# Tuning a minibinder against a CopG family regulator

A tryptophan sits in a loop of our target, a CopG family transcriptional regulator, right beside a cluster of cysteines. Here we rank variants of a 66-residue minibinder that covers this site. All structures and outcomes come from computation, not measurement.

Target: MNRLSRRLLILGLPLAALAGPALATPPKRMIAYKTPWCGCCGGWIAHMRQAGWTVEVVEREDLAPIRAQHGVPDRLASCHTAVVGAYAIEGHVPAGDVDRLLAKRPAARALSAPGMPAGSPGMEAAGREPYTTVLILNDGSTSVFGRHNGA

Starting binder: GFSKKMKKKIEREFKKSYKKHPKLTIDQAMHFFMFMFIKKNGIEFGERFHLDFKKLGREIKKELEA

Computed backbone of the complex, before any changes:
């Protein structure tokens, strides 16, 4: 009479259930600082969200203190500044460049797409022009990180 | 603030730029133009320039929307 053997098989199921949802990949998270009147920041934020980022938006009247904190000089500034861990992401940087930055984890302060290049993420309606993303190293020197639209 | 000559230059060049970008909203066009203008003219981006430009931009926007 195997009445006890059927009930012992049920005890195996709880171990399988413990492996499921607890292994979900943590979401990618950033804080995006923008001015209230930035007309193009929303398009970049949408681009990042479509690429799987959770973007927390914080409005500030002046982004210069945030850029200074992260070593972004005025010549490499843009209309918004995002923060991902220790990195600043200045301007309309493509999500692919941000992903590559975090995969490589260079000794750097920031990654910038200076200005508002036409055809960069969120600037598609302005046309299309070659542009680069620029890595700002800890010593303040720079190097080209990504080349876009034939740059 | 900007000199009278600089205000006229900015307004003239913005209107030309805006006509070339019919898919941009006026706010998008103004910000796009600002960064293009400072790059073209060798102007350092800074808080004083940004504030002066925003003030002039509001005046231009009112004129174009009237």
């Amino acid at each position: 009479m195997n009445r006890l053997s059927r009930r012992l098989l049920i005890l195996g199921l709880p171990l399988a259930a413990l492996a499921g949802p607890a292994l979900a990949t943590p979401p990618k998270r950033m804080i995006a600082y923008k001015t209230p009147w930035c007309g193009c920041c929303g398009g970049w934020i949408a681009h990042m969200r479509q690429a799987g980022w959770t973007v927390e938006v914080v409005e500030r009247e002046d982004l210069a203190p945030i850029r200074a904190q992260h070593g972004v000089p005025d010549r490499l500034a843009s209309c918004h500044t995002a923060v991902v861990g220790a990195y600043a992401i200045e301007g309309h940087v493509p999500a692919g460049d941000v992903d590559r930055l975090l995969a490589k984890r260079p000794a750097a302060r920031a990654l910038s797409a200076p200005g508002m290049p036409a055809g960069s993420p969120g600037m598609e309606a302005a046309g299309r022009e070659p542009y680069t993303t620029v890595l700002i190293l800890n010593d303040g020197s720079t190097s080209v990180f990504g080349r876009h639209n034939g740059a | 603030g900007f000199s009278k000559k600089m205000k006229k230059k900015i307004e003239r060049e913005f209107k030309k730029s805006y006509k070339k970008h019919p898919k941009l909203t006026i706010d998008q066009a103004m910000h796009f133009f600002m960064f293009m203008f400072i790059k073209k003219n060798g102007i350092e981006f800074g808080e004083r320039f940004h504030l002066d430009f925003k003030k002039l931009g509001r005046e231009i926007k009112k004129e174009l929307e009237a």

Each mutant is built on the current lead and compared with it. Residues belong to the binder unless marked as the target's.

## Mutant 1

Problem: How does Gly46Ser affect predicted binding?

Solution: Positively, making this the current lead. Loop residue Gly46 grazes target Asp74, while serine makes no lasting contact. Next door, Glu47 gains a salt bridge to target Arg67, so the less flexible serine may help by positioning its neighbour.

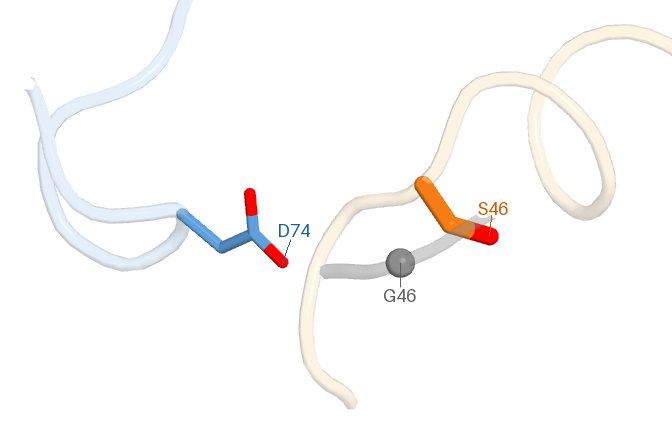
Gly46Ser near target Asp74, with the old side chain gray, the new one orange and the target blue. Each close-up shows one of several predicted models, with close polar atoms joined by dashes; a bond that most other predictions lack is treated as absent in the text.

## Mutant 2

Problem: Is predicted binding increased, decreased or unchanged by Glu47Asp with His50Gln?

Solution: Essentially unchanged, so the lead stays. In helix 3, Asp47 keeps the bridge to target Arg67, perhaps the feature that matters, while its packing shifts from target Asp62 and Leu63 to Ala64. Gln50 only brushes target Trp37, where histidine rests against it.

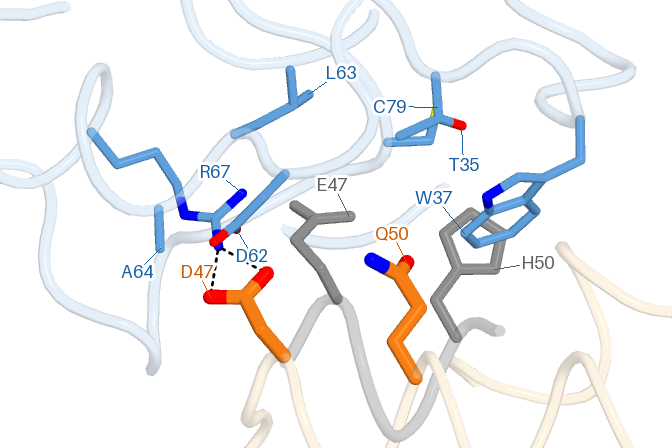
Glu47Asp and His50Gln with target Trp37, Asp62 and Arg67.

## Mutant 3

Problem: Lys23Phe with Phe32Tyr would impair recognition of the target. True?

Solution: True, modelled recognition suffers. Either residue at loop position 23 hardly reaches target Ala125. In helix 2, Tyr32 keeps phenylalanine's contacts with target Met116, Ala118, Met123 and Ala126, though His31 loses target Cys40. A hydroxyl may suit this greasy patch poorly, but neither swap is tested alone.

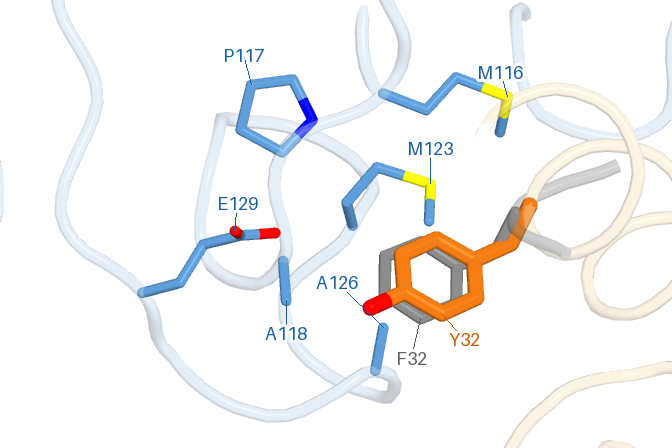
Phe32Tyr among target Met116, Ala118, Met123 and Ala126.

## Mutant 4

Problem: True or false: Gln28Glu with Lys54Glu would favour binding.

Solution: True, by a large predicted margin, and both swaps join the lead. In helix 3, Glu54 keeps lysine's contact with target Trp37 and adds a hydrogen bond to target Thr35. In helix 2, position 28 goes from skimming target Gly122 to resting on target Cys40. Glu47 also gains a hydrogen bond to the backbone of target Leu63, and Arg58 replaces His50 against target Trp37. Either swap, or both, could be responsible.

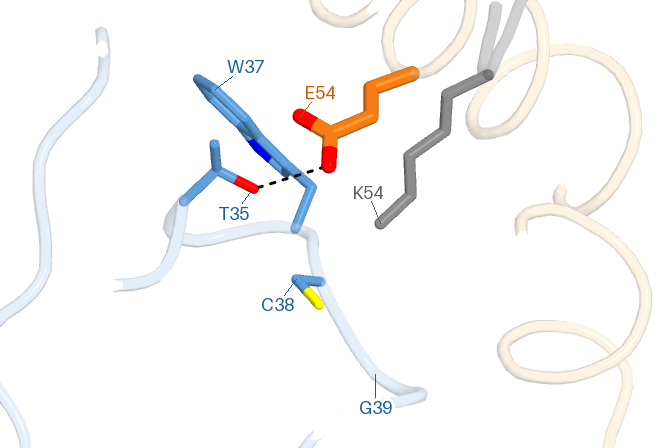
Lys54Glu beside target Thr35 and Trp37.

## Mutant 5

Problem: Where does His31Phe with Glu47Tyr stand against the current lead?

Solution: Far behind in predicted binding, and the binder cannot be placed reliably. In the lead, His31 in helix 2 meets target Cys38, Cys40 and Met116, while Glu47 pairs with target Arg67. Bulkier aromatics might disrupt either spot.

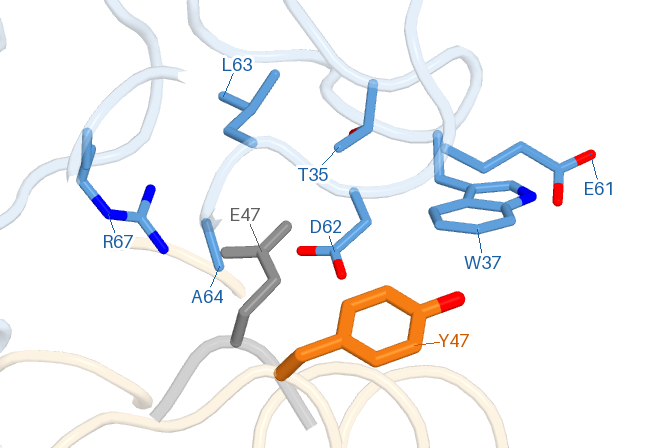
Glu47Tyr with target Asp62, Leu63, Ala64 and Arg67.

## Mutant 6

Problem: Is Glu54Val favourable or unfavourable for binding?

Solution: Strongly unfavourable, the prediction says. Valine still touches target Trp37 but cannot hydrogen-bond to target Thr35, and Glu47 loses its packing against target Leu63. This single swap suggests that position 54 needs reach and a polar tip.

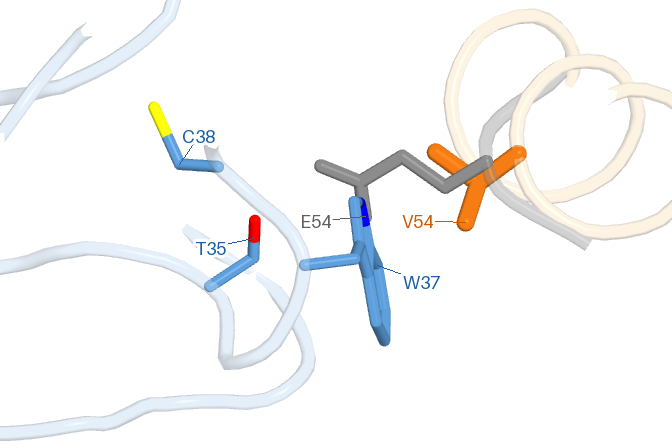
Glu54Val beside target Thr35, Trp37 and Cys38.

## Mutant 7

Problem: How is binding affected by Met36Arg with Phe49Leu?

Solution: Positively, as computed, and both swaps carry forward. Met36 in helix 2 has no stable partner, whereas arginine forms a salt bridge with target Glu129. Position 49 in helix 3 stays off the target either way, and Phe35 picks up target Ala77. The new charge pair is a plausible cause, though it is not isolated.

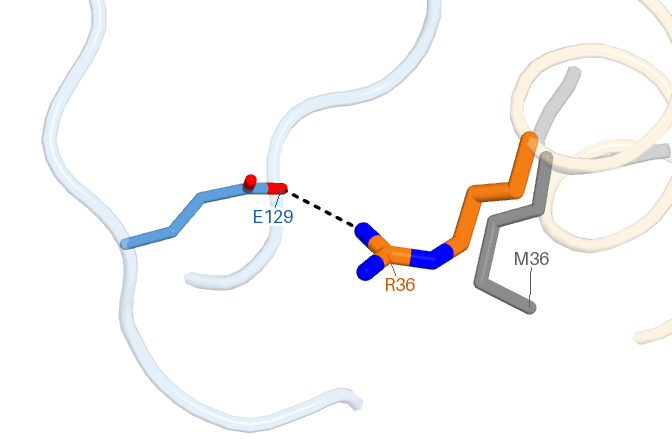
Met36Arg with target Glu129.

## Mutant 8

Problem: Does Gly57Lys with Arg58Gly leave predicted binding increased, decreased or unchanged?

Solution: Greatly decreased. In the lead, Arg58 lies against target Trp37 and Gly57 grazes it, but neither replacement holds a contact. His31, Phe32 and Phe35 also shed contacts. Stripping away the arginine side chain may loosen helix 3 and shift the whole binder.

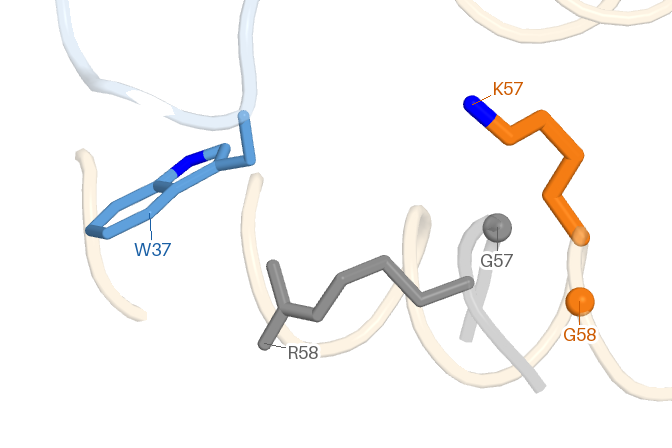
Gly57Lys and Arg58Gly near target Trp37.

## Mutant 9

Problem: Glu54Tyr would impair recognition. True?

Solution: True, predicted recognition weakens. Tyrosine keeps target Trp37 but gives up the hydrogen bond to target Thr35. His50 gains a hydrogen bond to that tryptophan, which may be why tyrosine costs less than valine.

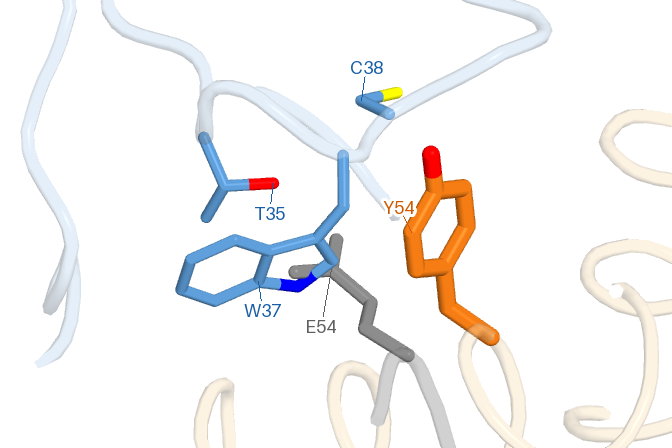
Glu54Tyr beside target Thr35, Trp37 and Cys38.

## Mutant 10

Problem: True or false: Asp27Tyr with Glu54Asp would favour binding.

Solution: False; binding is expected to drop. Asp27 in helix 2 hydrogen-bonds to the backbone of target Gly39 and Cys40, at a helix start where a carboxylate fits naturally. Tyrosine loses those bonds and only skims the surface. The shorter Asp54 keeps its hydrogen bond to target Thr35 but no longer packs against it. Both changes may contribute.

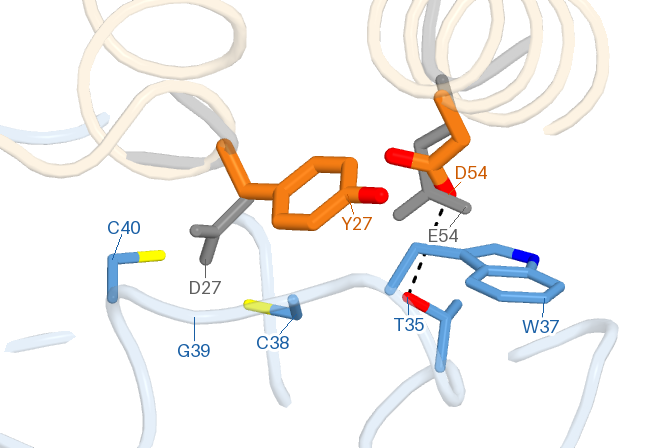
Asp27Tyr and Glu54Asp with target Thr35, Trp37, Gly39 and Cys40.

## Mutant 11

Problem: Where does Glu54Tyr with Gly57Ser stand relative to the current lead?

Solution: Behind it in predicted binding. The contacts shift as they do for Glu54Tyr alone, including the lost bond to target Thr35. Ser57 lacks glycine's faint touch on target Trp37 and appears to offer no rescue.

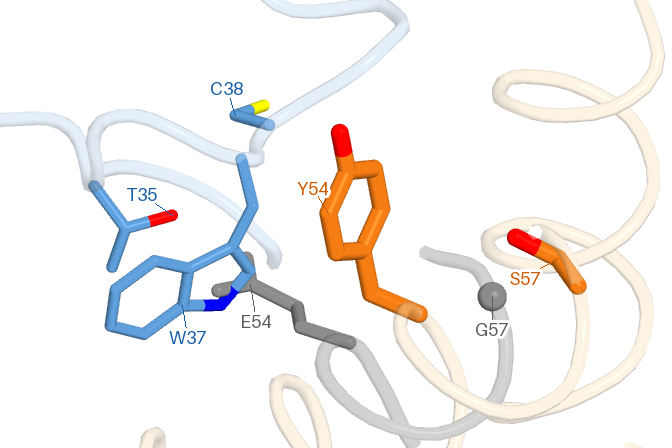
Glu54Tyr and Gly57Ser near target Thr35 and Trp37.

## Mutant 12

Problem: Is His21Trp with His31Ile favourable or unfavourable?

Solution: Neither; it looks neutral in the model, and the lead stays. Loop position 21 loosens its hold on target Ala126. Ile31 keeps target Met116 but drops target Trp37, Cys38, Cys40 and Cys79. Glu28 gains target Gly39 and Leu51 gains target Glu61, yet the contacts do not readily explain the tie.

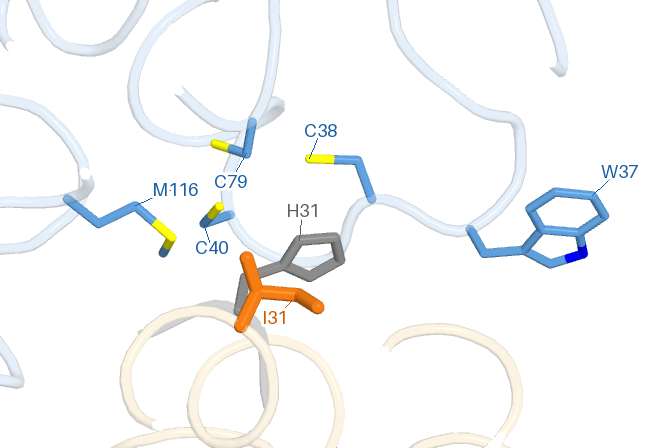
His31Ile among target Trp37, Cys38, Cys40, Cys79 and Met116.

## Mutant 13

Problem: How does Phe35Met affect predicted binding?

Solution: Negatively. From helix 2, methionine still reaches target Ser78, Gly115 and Met116 but misses target Ala77, and His31 and Phe32 lose contacts too. A flat, rigid ring probably fills the space between these target loops better than a flexible chain.

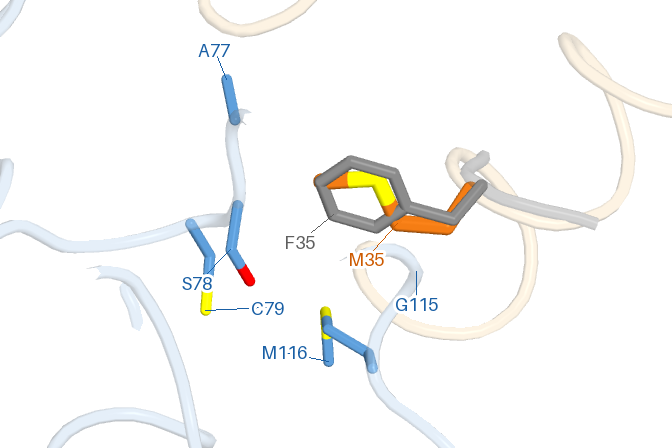
Phe35Met with target Ala77, Ser78, Gly115 and Met116.

## Mutant 14

Problem: Is modelled binding increased, decreased or unchanged by Phe35Leu with Glu47Met?

Solution: Sharply decreased, with no trustworthy arrangement of the complex. Leucine removes the ring beside target Ala77, and methionine removes the charge facing target Arg67. Losing both may simply be too much.

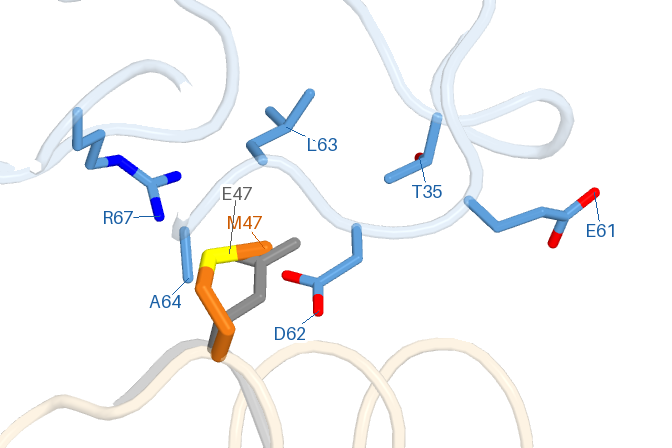
Glu47Met, overlaid on the earlier design's pose, near target Asp62, Leu63 and Arg67.

## Mutant 15

Problem: Glu28Leu with Phe32Met would impair recognition. True?

Solution: True, and the predicted loss is large. Position 28 leaves target Cys40 for target Met116 and Met123. Met32 retains target Met123 and Ala126 but loses target Met116 and Ala118. Hydrophobic character alone seems insufficient here.

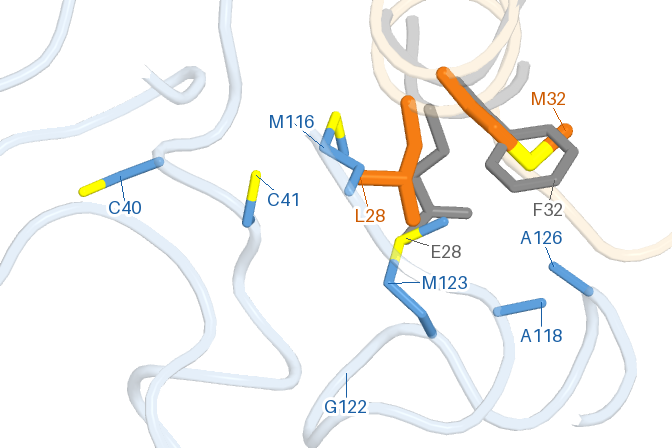
Glu28Leu and Phe32Met among target Cys40, Met116, Met123 and Ala126.

## Mutant 16

Problem: True or false: Glu28Leu with Gly57Tyr would favour binding.

Solution: False; computed binding falls steeply. Leu28 keeps target Cys40 and adds target Met123, but His31, Phe32 and Phe35 all lose contacts. Tyr57, like glycine, merely brushes target Trp37. Suspicion falls on Leu28, shared with the previous mutant, though it never appears alone.

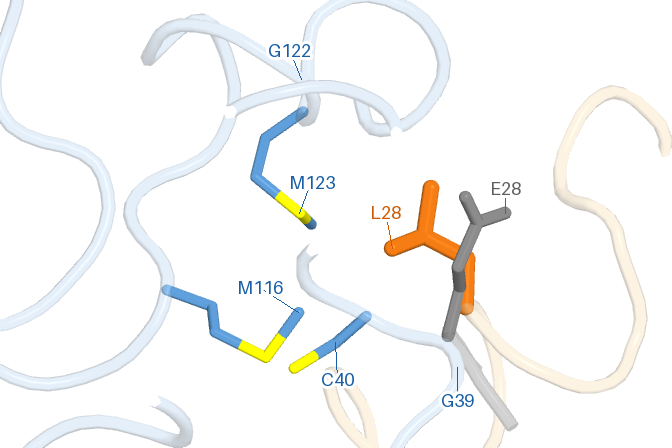
Glu28Leu near target Gly39, Cys40 and Met123.

## Mutant 17

Problem: Where does Glu28Tyr with Met30Tyr rank against the current lead?

Solution: Far behind in the prediction. Tyr28 keeps target Cys40, adds target Gly39 and Met123, and hydrogen-bonds to the backbone of target Gly42 and Gly43. However, Tyr30 in helix 2 loses methionine's contact with target Trp37, and His21, His31 and Phe35 lose partners. The local gains may come at the expense of overall fit.

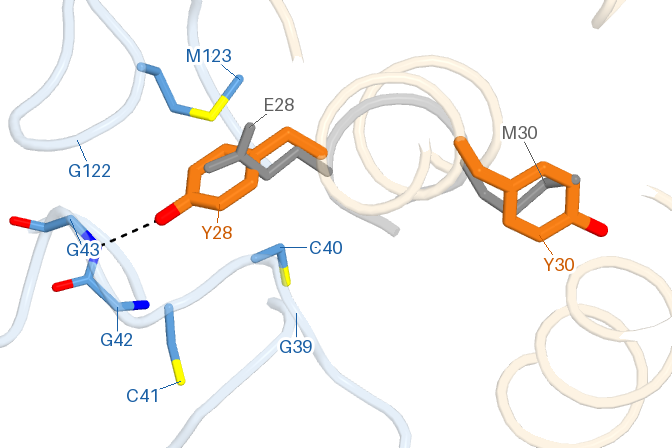
Glu28Tyr and Met30Tyr with target Cys40, Gly42, Gly43 and Met123.

## Mutant 18

Problem: Is Glu47Leu with Arg58Tyr favourable or unfavourable?

Solution: Very unfavourable for predicted binding. Leu47 still touches target Asp62 and escapes its like charge, but forfeits the salt bridge to target Arg67 and the hydrogen bond to target Leu63. Tyr58 lets go of target Trp37. Either loss could matter.

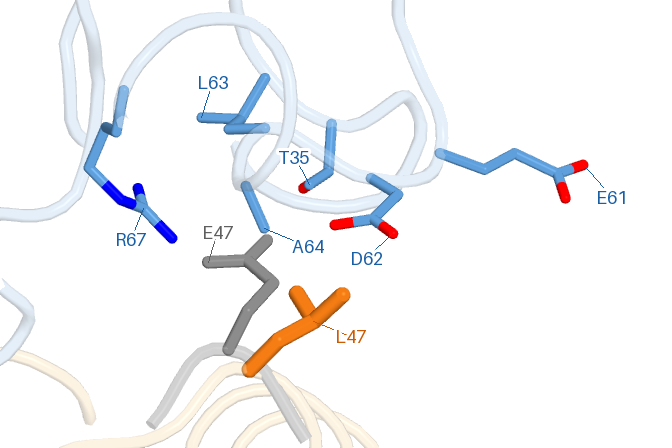
Glu47Leu beside target Asp62, Leu63 and Arg67.

## The overall picture

Mutant 7 is the best design, with predicted binding far ahead of the start. It carries Gln28Glu, Met36Arg, Gly46Ser, Phe49Leu and Lys54Glu.

Final binder: GFSKKMKKKIEREFKKSYKKHPKLTIDEAMHFFMFRFIKKNGIEFSERLHLDFEKLGREIKKELEA

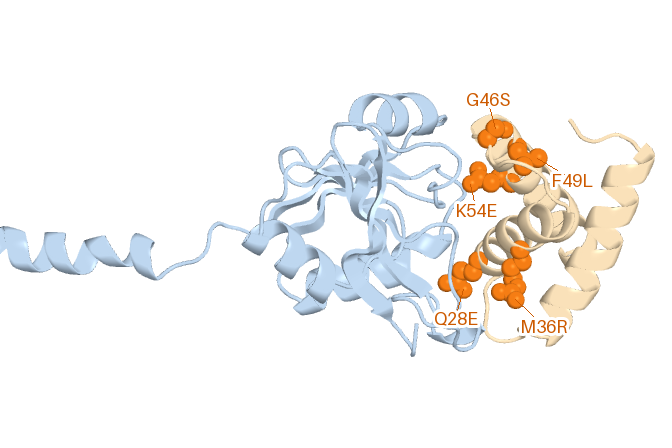
The final complex, with the target pale blue, the binder pale orange and side chains that differ from the start as orange spheres.

The predictions favour an aromatic centre ringed by polar anchors. Phe32 and Phe35 cover the patch around target Met116. Glu54 reaches target Thr35, an acid at 47 meets target Arg67, Asp27 and Glu28 sit by target Cys40, and Arg36 pairs with target Glu129. Met30 and Arg58 lie against target Trp37, while Ser46 seems to help indirectly. The evidence is cleanest for Phe35, Ser46 and Glu54, where single swaps isolate the effect.

The models disfavour trading the acids at 28, 47 and 54 for greasy or aromatic side chains, replacing either central phenylalanine, or withdrawing Met30 or Arg58 from the target's tryptophan.